Designing a nanobody against a Toprim domain-containing protein

The target is a Toprim domain-containing protein from Planococcaceae: MHAVLVVEGKTDARAVRRVVHSNVAILQTYGTMSEYDIEQLLEPYESEPLFTMFDRDRTGDRLRAQCDALFFEAVHLVPPEPNVEVAETPPDVLRLIVAPYYALRKKDWL

The starting nanobody, numbered sequentially along its chain: DVQLQASGGGSVQAGGSLRLSCVASQNVFSRRTSGWYRQVPGSQRERVALIGRFRTYYAGSVEGRFTISRDNAKNSIYLQMNNLKPEDSAVYYCRAIYRGTYWGQGTQVTVSS

Folding the sequences together gives this model.
Amino acid sequence: MHAVLVVEGKTDARAVRRVVHSNVAILQTYGTMSEYDIEQLLEPYESEPLFTMFDRDRTGDRLRAQCDALFFEAVHLVPPEPNVEVAETPPDVLRLIVAPYYALRKKDWL
Amino acid sequence: DVQLQASGGGSVQAGGSLRLSCVASQNVFSRRTSGWYRQVPGSQRERVALIGRFRTYYAGSVEGRFTISRDNAKNSIYLQMNNLKPEDSAVYYCRAIYRGTYWGQGTQVTVSS
């Protein structure tokens, strides 16, 4: 089973790679993306469940809203307080965030 | 390059029903997001009913009264609107996201009290 997890940048991608299933496609946004750019980013993964994990800040709020307006089925995962940045969130916390989602979590879900 | 044509609007008394149709020039409604939005003059366009790959979405104000459906063989989506209220009066637009965002031209719905 594959899923798509969209993060903001390279350091976020490294952080989440350690806690999600190897078959999860991790995609990065780049600053300000147009509606078209987001659609193009996700086109190869049209059939996959869509997740986001952006920072808990104004930029992350904007990216979540943008993705939600285009893809209402997306599930938005947010670092819990006191964490702000995905890249700075402890691996154990990230693991707990993804654990409820079968399509994201590592193999011991069976 | 994708064209969407909306139809089925009109005037109806409160409590009545209407069925909106949106026909696309090609198969674009099997994607993640298709659906119906509406706009009242002076306001932003708002989501009414959406159909995706896994589920549907309805605005709280229309849930239980409106039903979205899709017919991929006819490249069409539909909005069945039952128990219409004056606050449902708006221009209704269909939308598809398929290598770009495409909008229909709109169809007016007017509900009299």

All structures and effects on binding described here are computed predictions, not measurements.

1. What does L50I, in the binder's CDR2, do to the starting design? The variant scores far below it. L50 rests against the target's F72, whereas with I50 the complex can no longer be placed reliably. Isoleucine is just as hydrophobic but branches closer to the backbone, so shape may matter here.

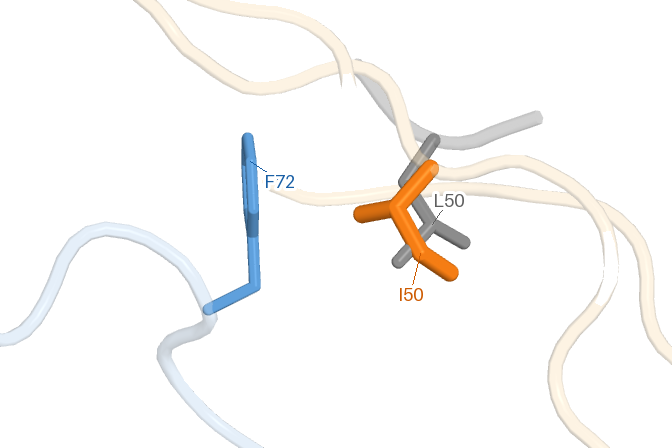
L50I beside the target's F72, with the old side chain in gray, the new one in orange and target residues in blue. In every panel, a dashed line is a polar contact in that particular model; the text goes by what most predictions agree on, which may be fewer bonds.

2. How does L50R fare on the starting design? Predicted affinity falls sharply, and the binding arrangement becomes uncertain. The target has many acidic residues, but this position faces its F72, where a long, charged side chain is probably a poor substitute for leucine.

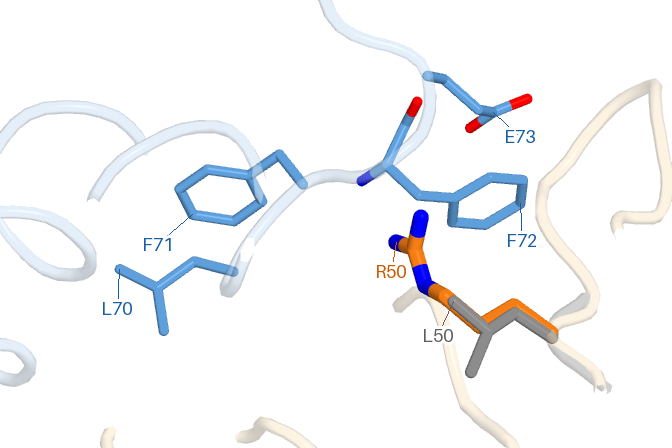
L50R, laid onto the earlier design's pose, with the target's L70, F71, F72 and E73.

3. What happens with R31V in CDR1 plus G52A and T56Y in CDR2? The variant ranks far lower than the start. Valine cannot keep R31's salt bridge to the target's E46, and the other two mutations add bulk where the binder only grazes the target's F72. With no dependable model of the complex, either explanation remains open.

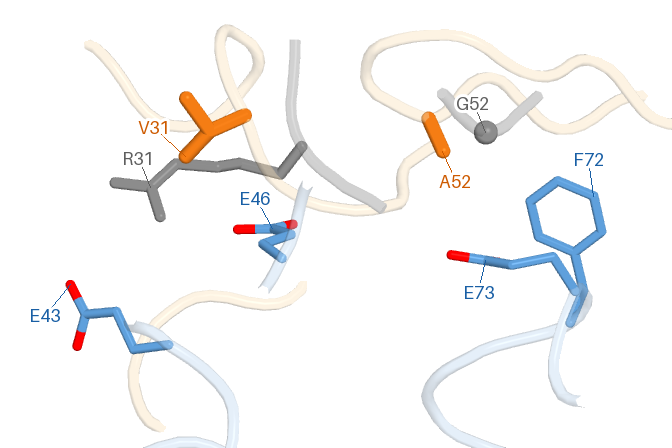
R31V and G52A with the target's E43, E46, F72 and E73.

4. And R31N together with I97L and R99L in CDR3? This variant is predicted to bind far worse than the start, and it finds no convincing fit. It removes the arginines that pair with the target's E46 and E43, and reshapes a side chain lying against the target's E39 and L70. Their separate effects are unknown.

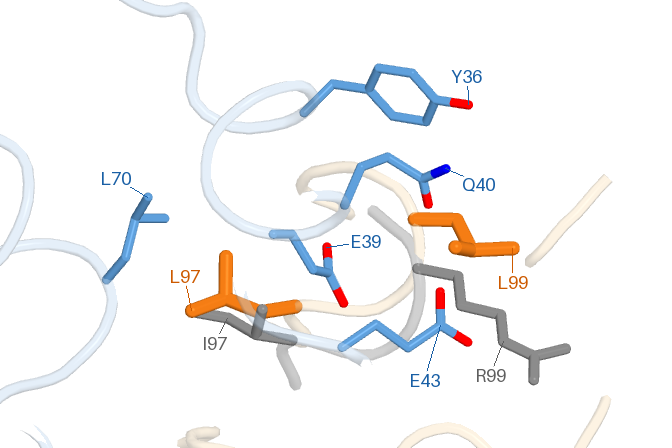
R99L and I97L with the target's Y36, E39, Q40, E43 and L70.

5. Where do R32Q, T56A and G100A, one in each CDR, leave the design? They put it far below the start, with its placement unresolved. R32 hydrogen-bonds to the target's backbone at Y45 and E48 and lies against its E46 and F71, which the shorter, neutral glutamine may not manage. Alanine could also disturb G100's backbone bond to the target's E39, or alter T56's marginal contact.

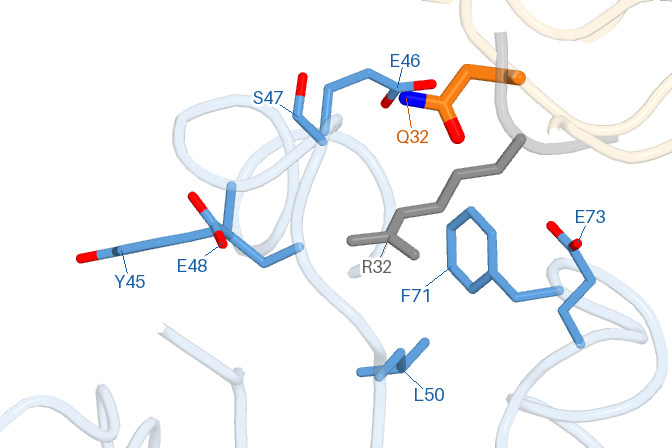
R32Q, laid onto the earlier design's pose, with the target's Y45, E46, S47, E48, L50, F71 and E73.

6. What comes of combining R31K, L50I and F54Y? The variant ranks far below the start and yields no trustworthy complex. Lysine keeps the charge facing the target's E46, and tyrosine keeps the ring beside its P49 and E73. L50I causes a large drop by itself, so this result says little about the other two.

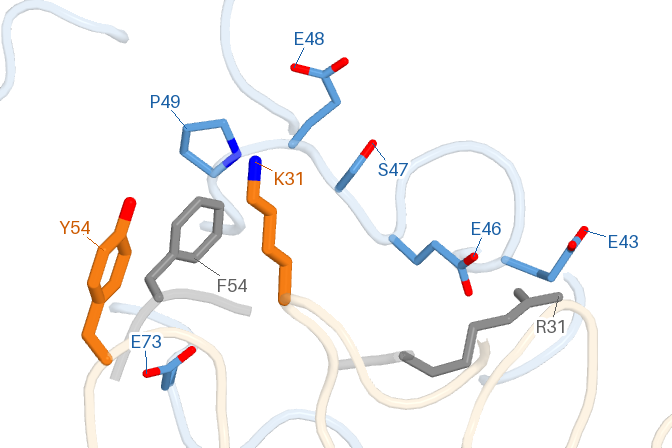
F54Y and R31K with the target's E43, E46, S47, E48, P49 and E73.

7. How about R55H and Y57F in CDR2, with I97F in CDR3? The variant scores below the start. H55 keeps the contacts with the target's E73 and adds a hydrogen bond to it. F57 still meets the target's F72, and F97 its E39 and L70. These contacts do not explain the decline.

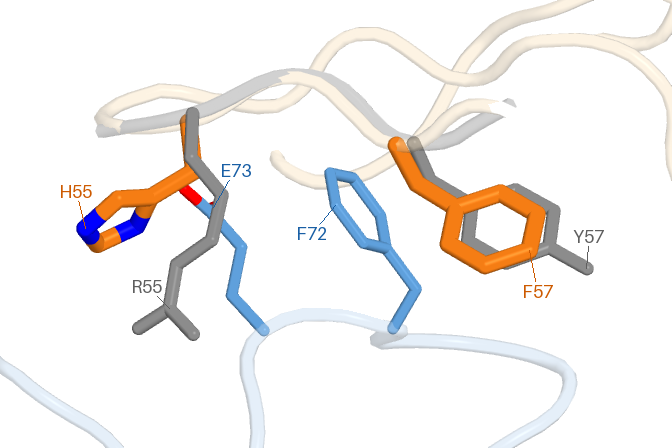
R55H and Y57F with the target's F72 and E73.

8. What does I97A do by itself? Predicted affinity falls far below that of the start, and no clear binding mode emerges. Isoleucine covers the target's L70 and part of E39. Alanine's methyl group probably cannot reach them, which suggests that this position needs hydrophobic bulk.

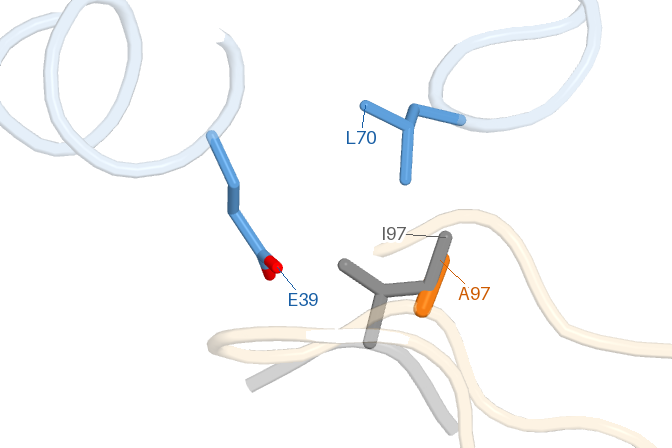
I97A with the target's E39 and L70.

9. How do R31Y, R32M and I51V compare with the start? The variant ranks lower. Y31 stays against the target's E46 but forms no salt bridge. M32 keeps contact with the target's F71 and now touches its E39, but the hydrogen bonds to its Y45, E46 and E48 are gone. V51, like I51, only brushes the target's F72. The lost polar contacts in CDR1 are a plausible cause.

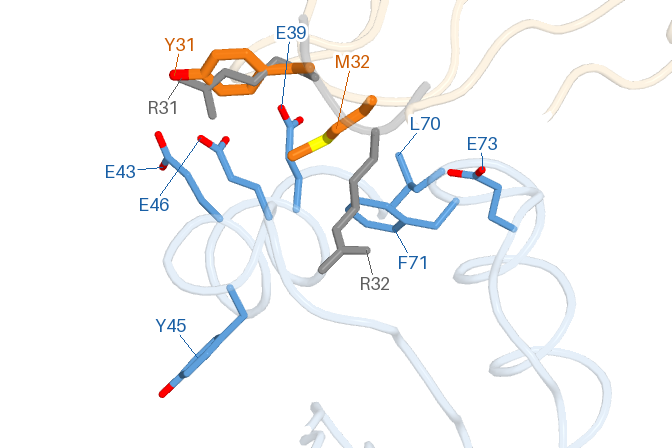
R32M and R31Y with the target's E39, E43, Y45, E46, L70, F71 and E73.

10. What follows from R32W, Y57V and I97K? The variant is predicted to bind far worse than the start, without a settled position on the target. Tryptophan lacks R32's several hydrogen-bond donors, valine removes a ring from beside the target's F72, and lysine brings charge next to its L70. Any of these could contribute.

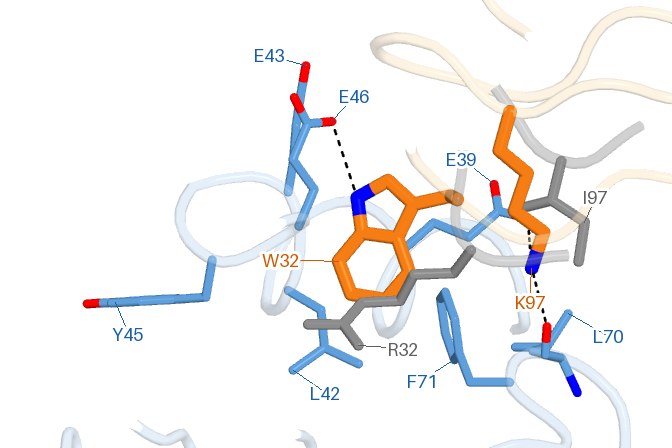
R32W and I97K with the target's E39, L42, E43, Y45, E46, L70 and F71.

11. What about R32G, L50R and R95L? Together they score far below the start, and the complex is poorly defined. Glycine removes R32's side chain, while leucine cannot make R95's salt bridge to the target's E35 or its hydrogen bond to the target's A69 backbone. Since L50R alone gives a large drop, neither loss can be judged here.

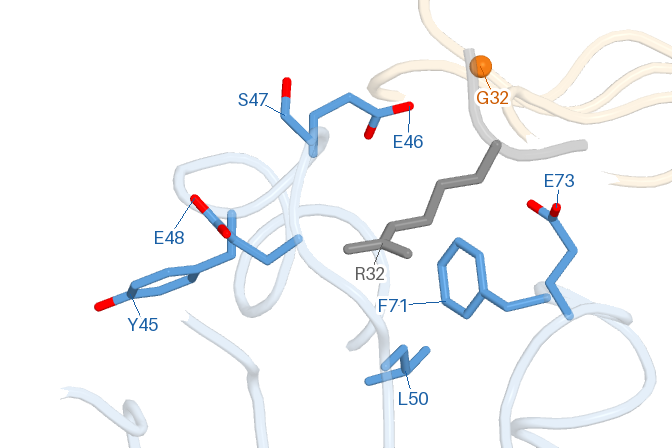
R32G, laid onto the earlier design's pose, with the target's Y45, E46, S47, E48, L50, F71 and E73.

12. What does F54Y do on its own? Predicted affinity rises, and this variant becomes the running best. Y54 gives up the contact with the target's P49, keeps the packing and backbone bond with its E73, and gains a hydrogen bond to its S47 backbone. The binder's R32 also gains a bond to the target's E46 backbone. The added hydroxyl probably suits this polar loop, and the third variant to include no other change would be needed to test nothing further: this mutation alone accounts for the gain.

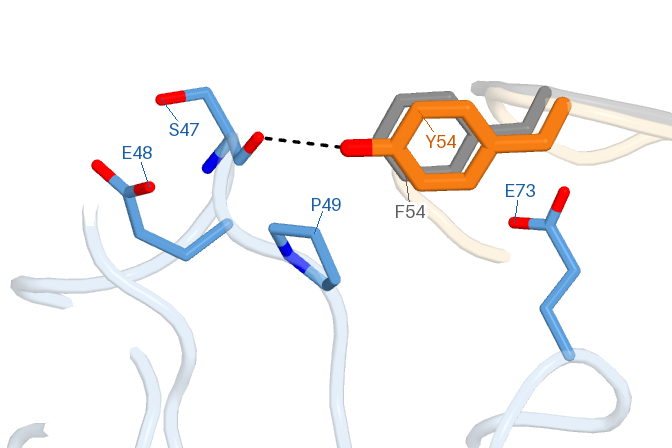
F54Y with the target's S47, E48, P49 and E73.

13. With Y54 in place, how does R32Y fare? It ranks far lower than the running best, and the model cannot dock it with confidence. R32 bonds to the target's backbone at Y45, E46 and E48, a network that a rigid ring with one hydroxyl is unlikely to reproduce. Every replacement of R32 so far accompanies a decline, and this one is isolated.

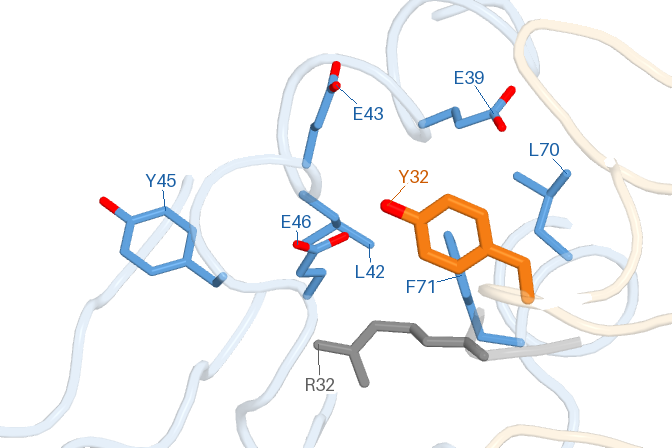
R32Y with the target's E39, L42, E43, Y45, E46, L70 and F71.

14. What is the effect of L50H on the running best? The variant scores far below it and has no reliable bound arrangement. Histidine offers a ring to the target's F72, but it is flat and polar. Along with the isoleucine and arginine results, this suggests that the site needs both leucine's shape and its hydrophobicity.

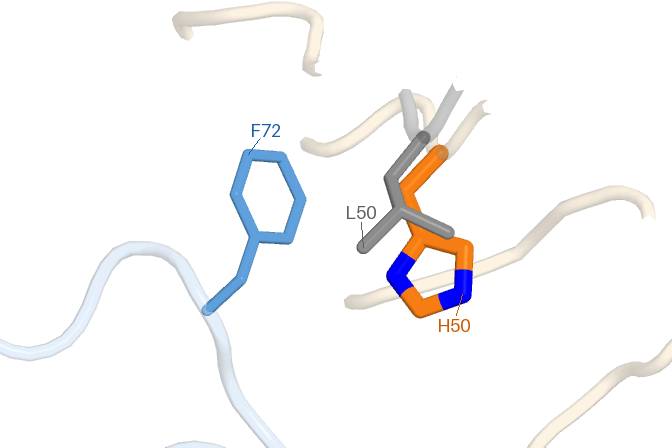
L50H with the target's F72.

15. What happens when CDR3 takes Y98G, R99I and T101I? The variant is predicted to bind better and replaces the running best, keeping Y54. G98 loses the backbone bond that Y98 makes to the target's E39. I99 keeps its own backbone bond to that residue but gives up the salt bridge to the target's E43. Where T101 only skims the target's E35, I101 lies against both E35 and E39. Elsewhere, the binder's I97 trades the target's E39 for F71, R31 loses a salt bridge to the target's E43, and R32 loses its extra bond to the target's E46 backbone. Better packing, including against the carbon stems of glutamates, may outweigh the polar losses, though no single mutation can be credited.

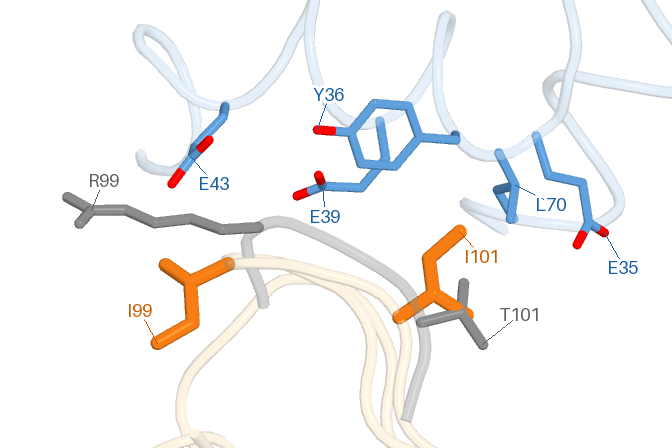
R99I and T101I, with the old binder laid onto the new pose, beside the target's E35, Y36, E39, E43 and L70.

16. How does R95F, at the base of CDR3, affect this new running best? Predicted affinity falls steeply, leaving the binder's placement in doubt. Phenylalanine cannot replace R95's salt bridge to the target's E35. The earlier R95L variant also lacks this charge, consistent with the pairing being important.

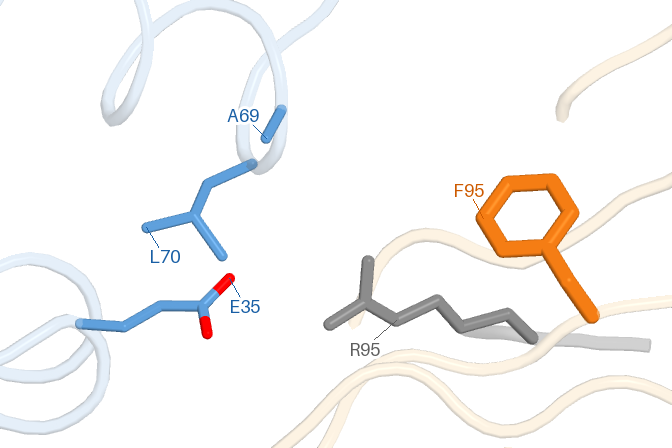
R95F with the target's E35, A69 and L70.

17. And what does I101Y do? The variant ranks far below the running best, with no credible complex to inspect. I101 fits against the target's E35 and E39. Both threonine and isoleucine, which are compact and branched, allow a complex, so tyrosine may simply be too large.

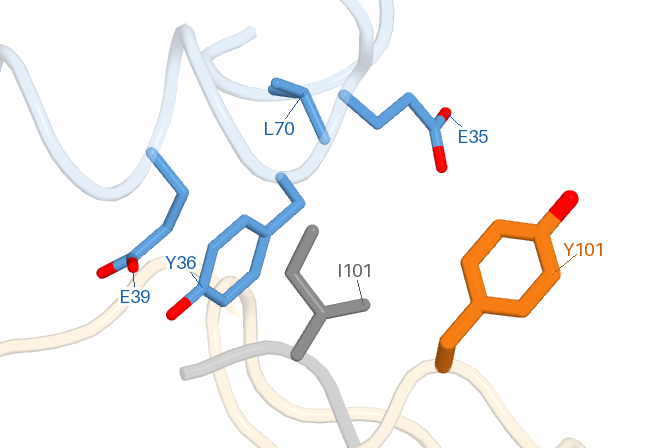
I101Y, laid onto the earlier design's pose, with the target's E35, Y36, E39 and L70.

The overall best is variant 15, carrying F54Y, Y98G, R99I and T101I. It ranks far higher than the start, although its predicted interface is only moderately confident.

Its sequence is: DVQLQASGGGSVQAGGSLRLSCVASQNVFSRRTSGWYRQVPGSQRERVALIGRYRTYYAGSVEGRFTISRDNAKNSIYLQMNNLKPEDSAVYYCRAIGIGIYWGQGTQVTVSS

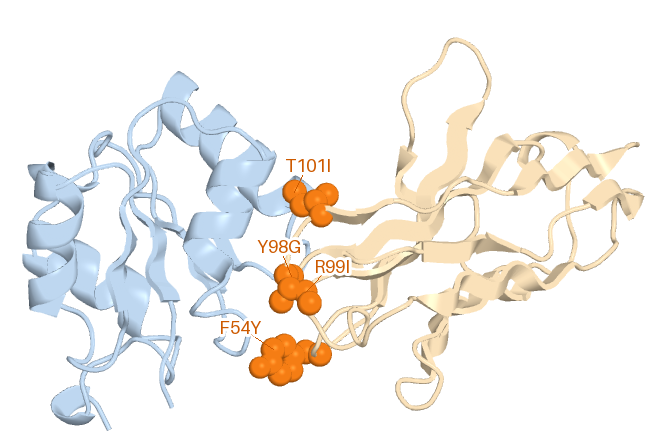
The whole final complex, with the target in pale blue, the binder in pale orange and the side chains that differ from the start as orange spheres.

The predictions favor a binder that covers the target's hydrophobic L70, F71 and F72 and makes selected polar contacts around them. The binder's L50, supported by T33 and Y57, meets the target's F72, and I97 covers its L70 and F71. Arginine is favored at binder position 32, for bonds to the target's Y45 to E48 loop, and at 95, for the salt bridge to its E35. Binder residues 53 to 55 hold the target's E73 through backbone bonds. Tyrosine is preferred to phenylalanine at 54, though its bond to the target's S47 is absent from the final model. G98, I99 and I101 are favored as a set, with I101 against the target's E35 and E39.

The predictions disfavor isoleucine, arginine or histidine at binder position 50, alanine at 97, and the aromatic replacements tried at 32, 95 and 101. Not every acidic residue on this target appears to need a positive partner: the best design does without a salt bridge to its E43.